The target is a bacterial OB-fold domain-containing protein from Bacteroidota.

Target sequence: MKTTLKKVSLIILFSTSVAAFAQYTGPNSTNKTLTVLEVKKNAAQLDKSDTNVKLSGYVIEKINKDTYWFQDATGKVLIEIESKYLPTINFDEKTKINIIAEVDYDELEEVELEVEHLEIAL

Starting minibinder sequence: SVKNDIVTIIEQIIQVARKIDIPIFNAIIQYLSQVAQAIRNGEDIDNEETAETLGAIIENLQDLLRERPYKDADNMRQVIELLKQALSKVKQLA

The two are predicted to dock like this:
Amino acid sequence: MKTTLKKVSLIILFSTSVAAFAQYTGPNSTNKTLTVLEVKKNAAQLDKSDTNVKLSGYVIEKINKDTYWFQDATGKVLIEIESKYLPTINFDEKTKINIIAEVDYDELEEVELEVEHLEIAL
Amino acid sequence: SVKNDIVTIIEQIIQVARKIDIPIFNAIIQYLSQVAQAIRNGEDIDNEETAETLGAIIENLQDLLRERPYKDADNMRQVIELLKQALSKVKQLA
């Protein structure tokens, strides 16, 4: 086992796209951006702890009324965006976006994210 | 050294990936640049996490190629091949 604990992580760099509004940074904060890989790997714990997650990536395809594919470098995941959470500005599959979502884990189904906030990344 | 090989392979990946007009390749380039820079700085990287991330990137790109045609498909396949080489080298460090 390696004794070195220092790690290099992409999560910090993805977070640099976040809009510069003040955010709560205390317990249960969602200011750290996760990858699709990290969300899928930890989906059961994230669902159990009722922790919102933040991701940065692209909405690459609409599947039906409320369901889309969301993609970043590490993979894609199903997301649900109710119409009340959609931004007023149009966006497409080439628009980088930031989302905040709840993780919906069911061991028999695909991981799904219930989007509660979506903004265009700058 | 194995670490020098990883940096060299990453630089080759970035050179090819810049030709690809698909937005997720910007995120791939950004990630790989950070890995290469950490190695150049003499930082210890989490080899298991890096291998897992490279594997996920490879699978993501393979899925894209299976789902639809791309004009940049040959360059995408080249990126996949180089990523597999980088992954193999990273596993030697783990």
């Amino acid at each position: 086992m390696k004794t070195t604990l220092k790690k290099v992580s992409l999560i910090i760099l993805f977070s640099t796209s976040v809009a510069a509004f003040a955010q709560y940074t205390g317990p249960n904060s969602t200011n750290k951006t996760l990858t699709v890989l990290e969300v899928k790997k930890n989906a059961a714990q994230l669902d159990k702890s009722d922790t919102n997650v933040k991701l940065s990536g692209y909405v690459i395809e609409k599947i039906n009324k409320d369901t889309y594919w969301f993609q970043d470098a590490t993979g894609k995941v199903l997301i649900e965006i109710e119409s009340k959470y959609l931004p007023t500005i149009n966006f497409d599959e080439k628009t980088k976006i930031n989302i905040i979502a709840e993780v919906d884990y069911d061991e028999l189904e695909e991981v799904e994210l219930e989007v509660e906030h979506l903004e265009i990344a700058l | 050294s194995v670490k020098n090989d990883i940096v060299t392979i990453i630089e080759q990946i970035i050179q090819v990936a810049r030709k690809i007009d698909i937005p997720i390749f910007n995120a791939i380039i950004q990630y790989l640049s950070q890995v290469a820079q950490a190695i150049r700085n003499g930082e210890d990287i989490d080899n298991e996490e890096t291998a897992e991330t490279l594997g996920a990137i490879i699978e993501n790109l393979q899925d894209l190629l299976r789902e639809r045609p791309y004009k940049d498909a040959d360059n995408m396949r080249q990126v996949i091949e180089l990523l597999k080489q980088a992954l193999s080298k990273v596993k030697q460090l783990a």

All structures and outcomes here are computed predictions rather than measurements, and real binding may differ.

Q: Ala27, in the binder's second helix, rests against the target's Phe14. Is binding predicted to be enhanced by the A27D mutation?

A: Yes, greatly enhanced. Asp27 gives up the Phe14 contact, but forms a hydrogen bond with the target's Tyr58 and a salt bridge with its Lys96. A carboxylate can pair with both a hydroxyl and a positive charge, as a methyl group cannot, which probably explains the gain. This mutant becomes the parent sequence, on which further mutations are made.

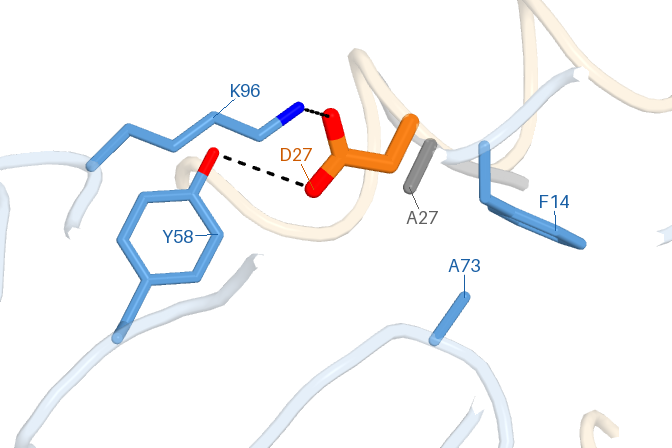
A27D is shown with the old side chain in gray, the new one in orange, and target residues Phe14, Tyr58, Ala73 and Lys96 in blue. In every panel, a dashed line is a polar contact in that particular model; the text follows the consensus of the predictions, so the two can differ.

Q: Asn47, in the binder's third helix, has no lasting contact with the target. Is the N47W mutant expected to be a stronger binder?

A: No, it is predicted to bind about as well, and the parent sequence stays. Trp47 finds no steady partner either, so its large ring presumably adds little. The binder's Ala38 now meets the target's Leu10, without evident benefit.

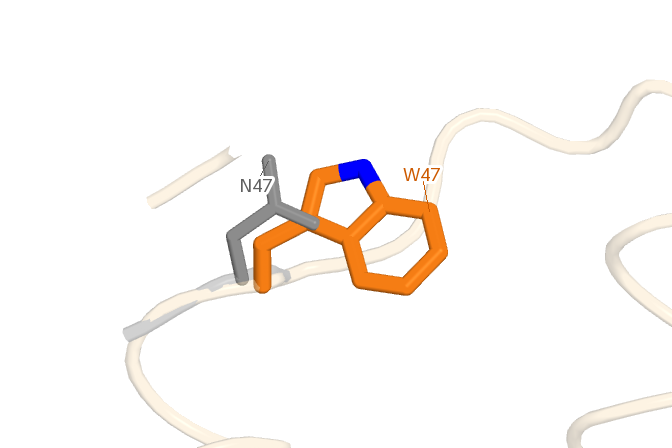
N47W is shown with no target residue near enough to draw.

Q: Ile24, in the binder's second helix, lies against the target's Tyr58. Is the I24L version modelled as a better binder than the parent sequence?

A: No, they are on par, so Ile24 is kept. Leu24 touches the target's Gln71, Asp72 and Ala73 as well as Tyr58. Despite this wider reach, two hydrophobic side chains of equal size seem to fill the space about equally well.

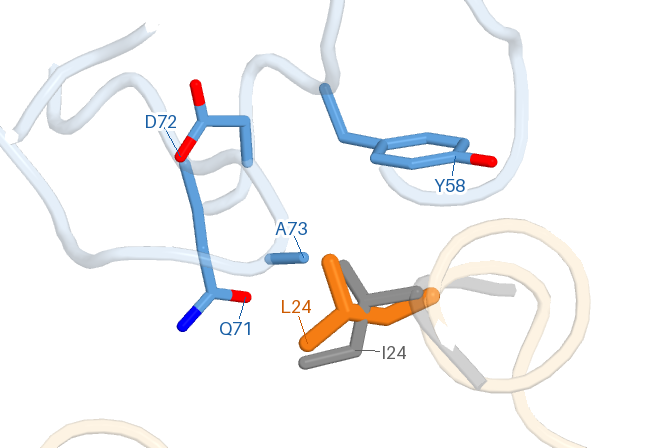
I24L is shown among target residues Tyr58, Gln71, Asp72 and Ala73.

Q: Leu64, in the binder's third helix, only grazes the target's Gln71. Where does the L64M mutant land relative to the parent sequence?

A: Above it in the predictions. Met64 also just brushes Gln71, so its own contacts do not explain the gain. The binder's Ile24 now reaches the target's Asp72 and Ala73, and the flexible methionine may let its neighbors settle differently. The parent sequence now carries A27D+L64M.

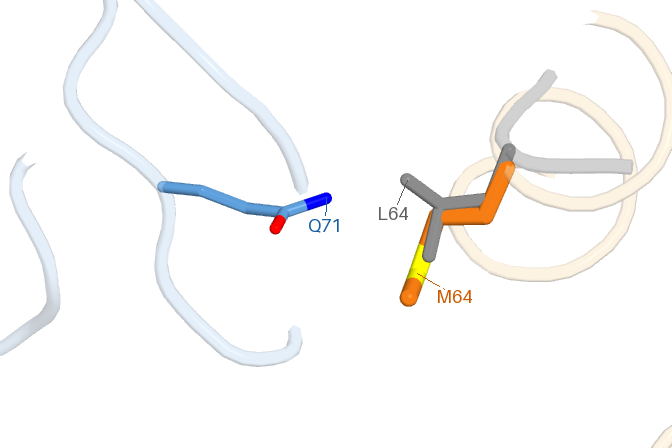
L64M is shown beside the target's Gln71.

Q: Glu67, in the binder's third helix, forms a salt bridge with the target's Lys76. Does E67D reduce the binder's predicted affinity?

A: No, predicted affinity seems steady. Asp67 keeps the salt bridge, probably because the long, mobile lysine can accommodate a shorter acid. The mutation is not carried forward.

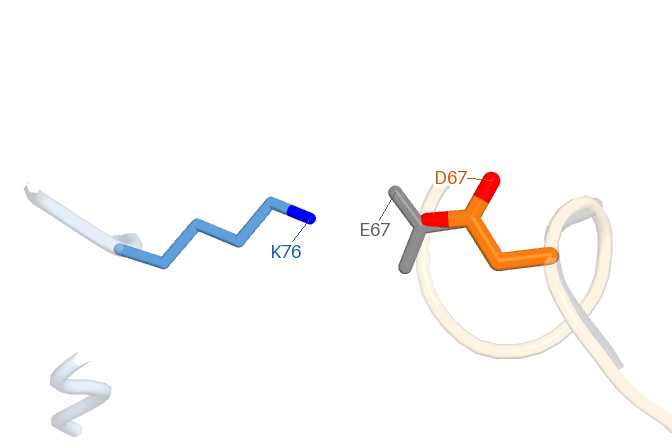
E67D is shown with the target's Lys76.

Q: Glu49, in the binder's third helix, hydrogen-bonds to the target's Ser9 and leans on Ser9 and Ile11, but lies near the like charge of the target's Glu38. Is modelled binding enhanced by E49I?

A: No, it is essentially unaltered, and Glu49 stays. Ile49 makes no stable contact, and the binder's Gln30, Tyr31 and Val35 lose touch with the target's Thr16, Phe14 and Leu10, respectively. Relief of charge repulsion may offset these losses, or the contacts may simply be worth little.

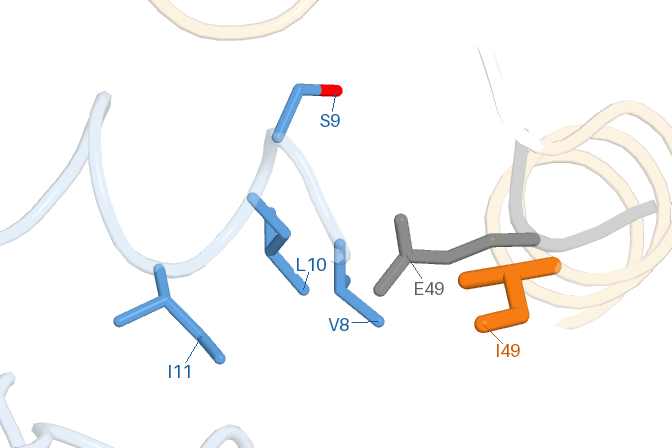
E49I is shown near target residues Val8, Ser9, Leu10 and Ile11.

Q: Asn60, in the binder's third helix, hydrogen-bonds to the target's Gln71 and to the backbone of Asp72 and Ala73, while sitting against Thr74 and Gly75. Is the N60L mutant predicted to be a stronger binder?

A: No, it is predicted to be far weaker, and is set aside. Leu60 touches the target's Gln71, Ala73 and Gly75, but its side chain cannot form hydrogen bonds. It likely covers polar groups on the target while leaving them without partners. Some contacts elsewhere also vanish, including that of the binder's Glu52 with the target's Leu37.

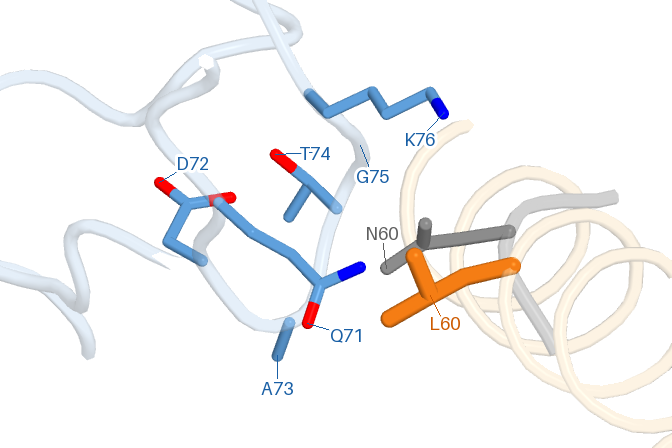
N60L is shown against the target stretch from Gln71 to Lys76.

Q: The binder's Asp27 lies against the target's Tyr58, hydrogen-bonds to it, and pairs with the target's Lys96. Is the D27R version expected to bind better than the parent sequence?

A: No, it is modelled as a much poorer binder, so Asp27 remains. Arg27 loses the Tyr58 hydrogen bond and brings a positive charge against Lys96, probably turning attraction into repulsion. The binder's Ile24 also slips off the target's Asp72 and Ala73, although the binder's Ile28 picks up Ala73.

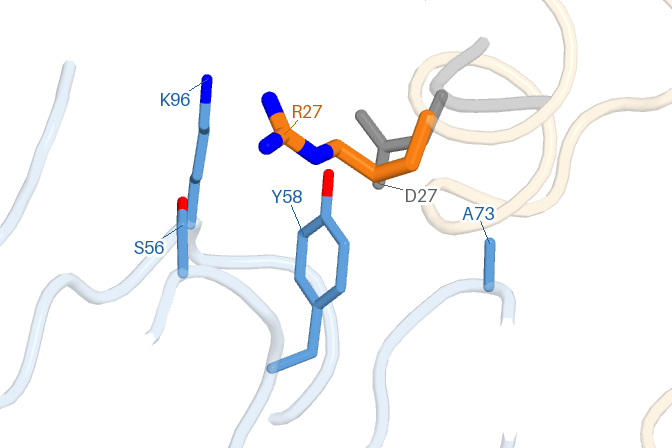
D27R is shown with target residues Ser56, Tyr58, Ala73 and Lys96.

Q: Glu43, in a binder loop, touches the target's Val8. Where do the predictions place E43R relative to the parent sequence?

A: On par, and the mutation is not kept. Arg43 has no persistent partner, and the binder's Gln30 and Tyr31 lose contacts with the target's Thr16, Leu10 and Phe14. Tolerance of both the charge reversal and these losses suggests that the target's N-terminal segment contributes little.

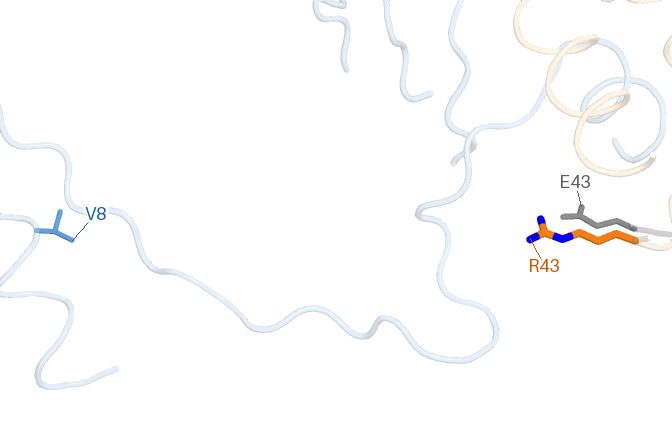
E43R is shown beside the target's Val8.

Q: Gln30, in the binder's second helix, hydrogen-bonds to the target's Thr16 and the backbone of its Leu13. Does Q30E reduce the computed affinity?

A: No, computed affinity seems steady. Glu30 holds neither bond, and other binder contacts with the target's Val8 and Leu10 fall away. Water may readily replace the lost hydrogen bonds, which would make them cheap to give up. The parent sequence is unchanged.

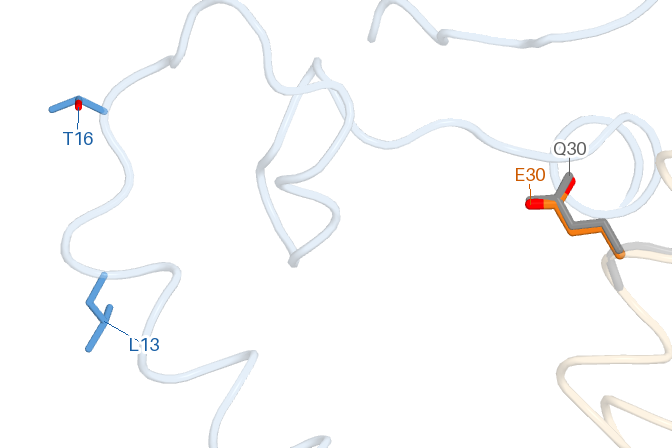
Q30E is shown with target residues Leu13 and Thr16.

Q: The binder's Ile24 now nestles among the target's Tyr58, Gln71, Asp72 and Ala73. Is predicted binding enhanced by I24V?

A: No, it is essentially unaltered, so Ile24 stays. Val24 no longer reaches Gln71 but keeps the rest, and the binder's Ile28 comes against the target's Ala73. A slightly smaller hydrophobic side chain apparently suffices.

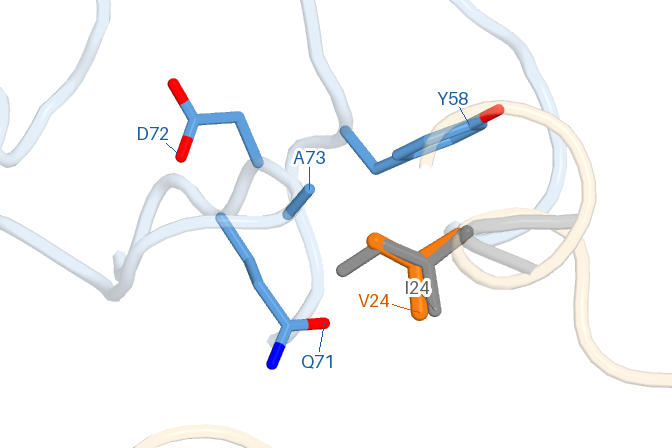
I24V is shown beside target residues Tyr58, Gln71, Asp72 and Ala73.

Q: I24T puts threonine in place of the same binder isoleucine, which touches the target's Tyr58 and Gln71 through Ala73. Is this mutant expected to be a stronger binder?

A: No, it is predicted to be weaker, and is dropped. Thr24 hydrogen-bonds to Gln71 but loses the packing, and the binder's Asp27 loses its hydrogen bond to Tyr58. The binder's Ile28 meets Ala73, as it does with valine. Since threonine and valine are similar in shape, polarity is the likely problem.

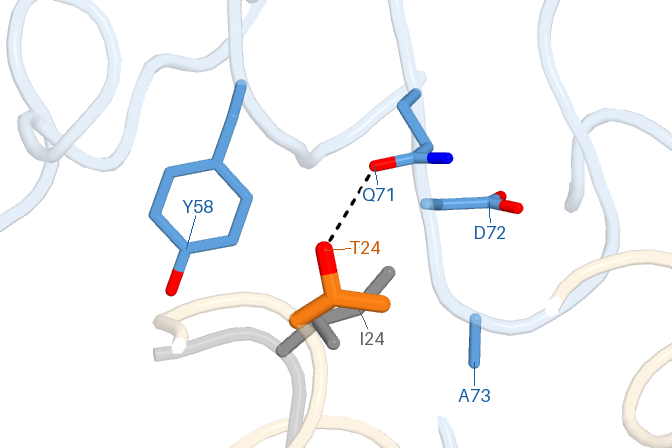
I24T is shown with target residues Tyr58, Gln71, Asp72 and Ala73.

Q: Asp46, in a binder loop, rests against the target's Lys7. Is the D46W version modelled as a better binder than the parent sequence?

A: No, they are on par, and Asp46 is retained. Trp46 makes no consistent contact. The binder shifts on the target, and its Gln30 and Tyr31 lose contacts with the target's N-terminal segment, which again appear dispensable.

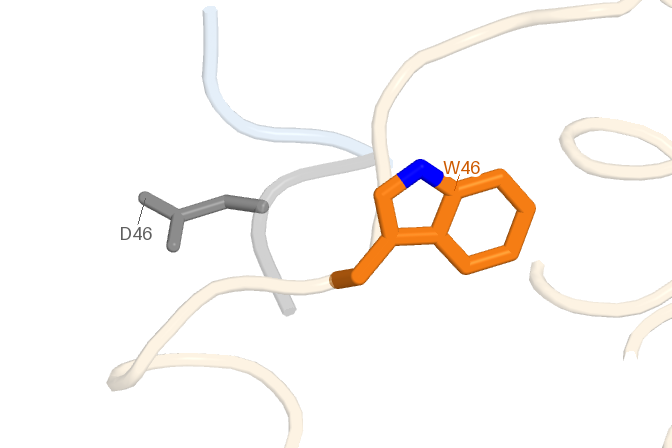
D46W is shown with the old binder laid onto the new pose and no target residue close enough to draw.

Q: Glu52, in the binder's third helix, lies along the target's Leu37 and Lys41 and forms a salt bridge with the latter. Where does E52M land relative to the parent sequence?

A: On par in the predictions, so it is not adopted. Met52 still touches both residues, but without the salt bridge. Either that charge pair adds little, or hydrophobic contact from methionine makes up for it.

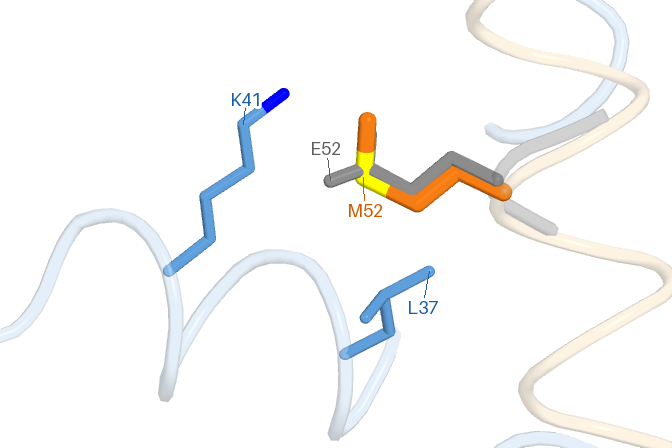
E52M is shown against target residues Leu37 and Lys41.

Q: The binder's Asp27 engages the target's Tyr58 through packing and a hydrogen bond, and its Lys96 through a salt bridge. Does D27N reduce the expected affinity?

A: Yes, predicted affinity falls sharply, and Asp27 is kept. Asn27 leaves both partners and touches the target's Ala73, while the binder shifts position and its Ile24 loses Ala73. Asparagine is nearly the size of aspartate but neutral. Taken with the alanine and arginine results, this points to the negative charge as the important feature.

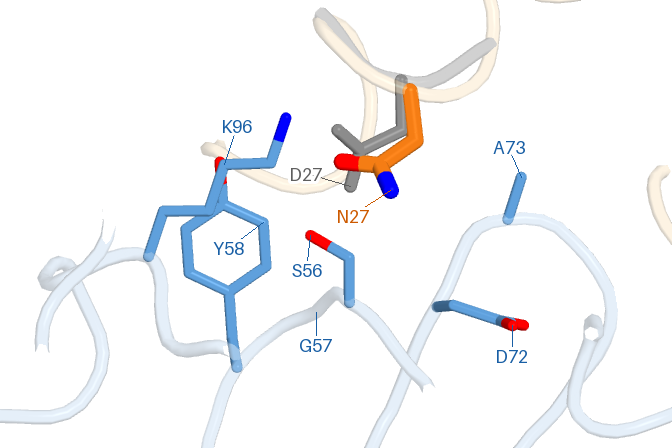
D27N is shown with the old binder laid onto the new pose, near target residues including Tyr58, Ala73 and Lys96.

Q: Pro23, in the binder's second helix, fits against the target's Tyr58 and Lys94, and its backbone hydrogen-bonds to Tyr58. Is modelled binding enhanced by P23Y?

A: No, it is greatly diminished, so Pro23 stays. Tyr23 touches the same residues, but the backbone hydrogen bond is gone, as are binder contacts with the target's Leu10 and Thr16. Compact, rigid proline may position the backbone in a way that bulky tyrosine cannot.

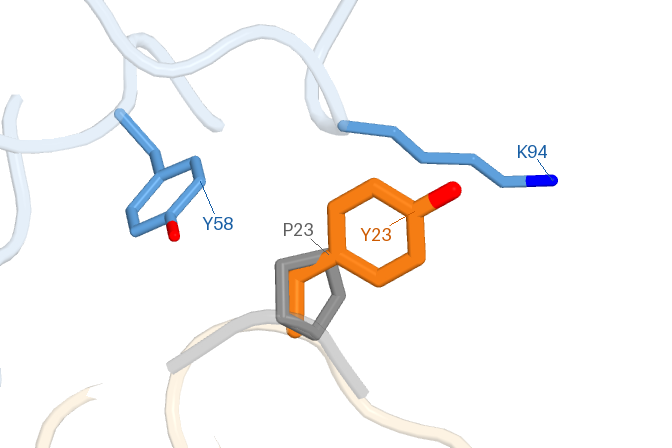
P23Y is shown with target residues Tyr58 and Lys94.

Q: Tyr31, in the binder's second helix, sits against the target's Leu10 and Phe14. Is the Y31F mutant predicted to be a stronger binder?

A: No, it is expected to bind about as well. Phe31 preserves both contacts, suggesting that the hydroxyl is unnecessary. The parent sequence keeps Tyr31.

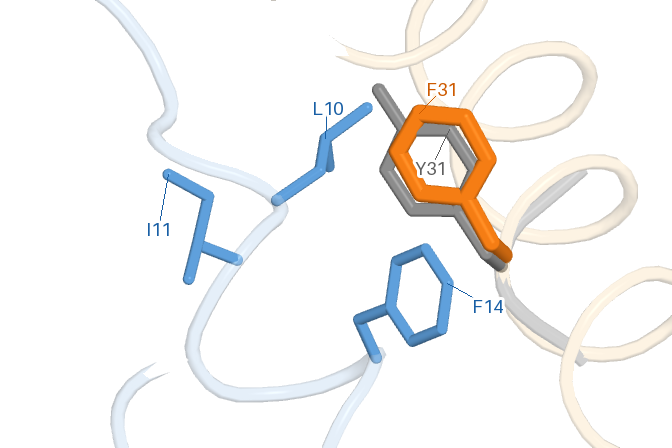
Y31F is shown near target residues Leu10, Ile11 and Phe14.

The best design in the series is A27D+L64M, which has a confidently modelled interface and is predicted to bind far better than the start.

Final sequence: SVKNDIVTIIEQIIQVARKIDIPIFNDIIQYLSQVAQAIRNGEDIDNEETAETLGAIIENLQDMLRERPYKDADNMRQVIELLKQALSKVKQLA

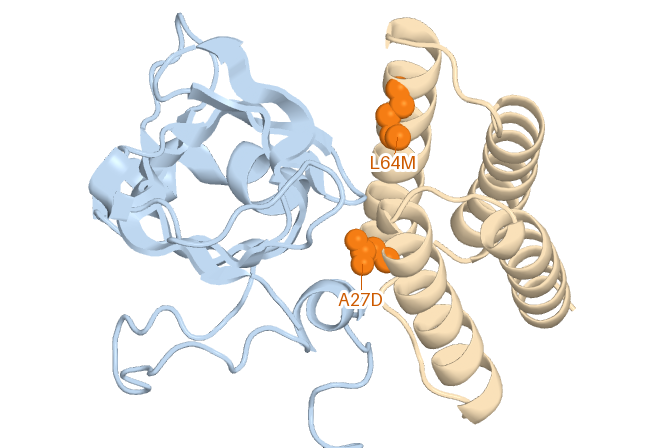
The final complex is shown with the target in pale blue, the binder in pale orange, and the side chains changed by A27D+L64M as orange spheres.

The predictions favor a binder whose second and third helices grip the target around Tyr58, Lys96 and the stretch from Gln71 to Gly75. Binder position 27 does best with negatively charged aspartate, position 60 with asparagine that can hydrogen-bond to the target backbone, and position 23 with proline. Position 24 suits an aliphatic side chain, whether isoleucine, leucine or valine. Methionine is favored over leucine at position 64, possibly through an indirect effect.

The changes to avoid are a neutral or positive residue at binder position 27, a hydrophobic replacement at 60, a bulky ring at 23 and a polar side chain at 24. The mutations tried at binder positions 30, 31, 43, 46, 47, 49, 52 and 67 leave predicted binding about the same, and contacts with the target's N-terminal segment appear to matter much less than those around Tyr58 and Gln71.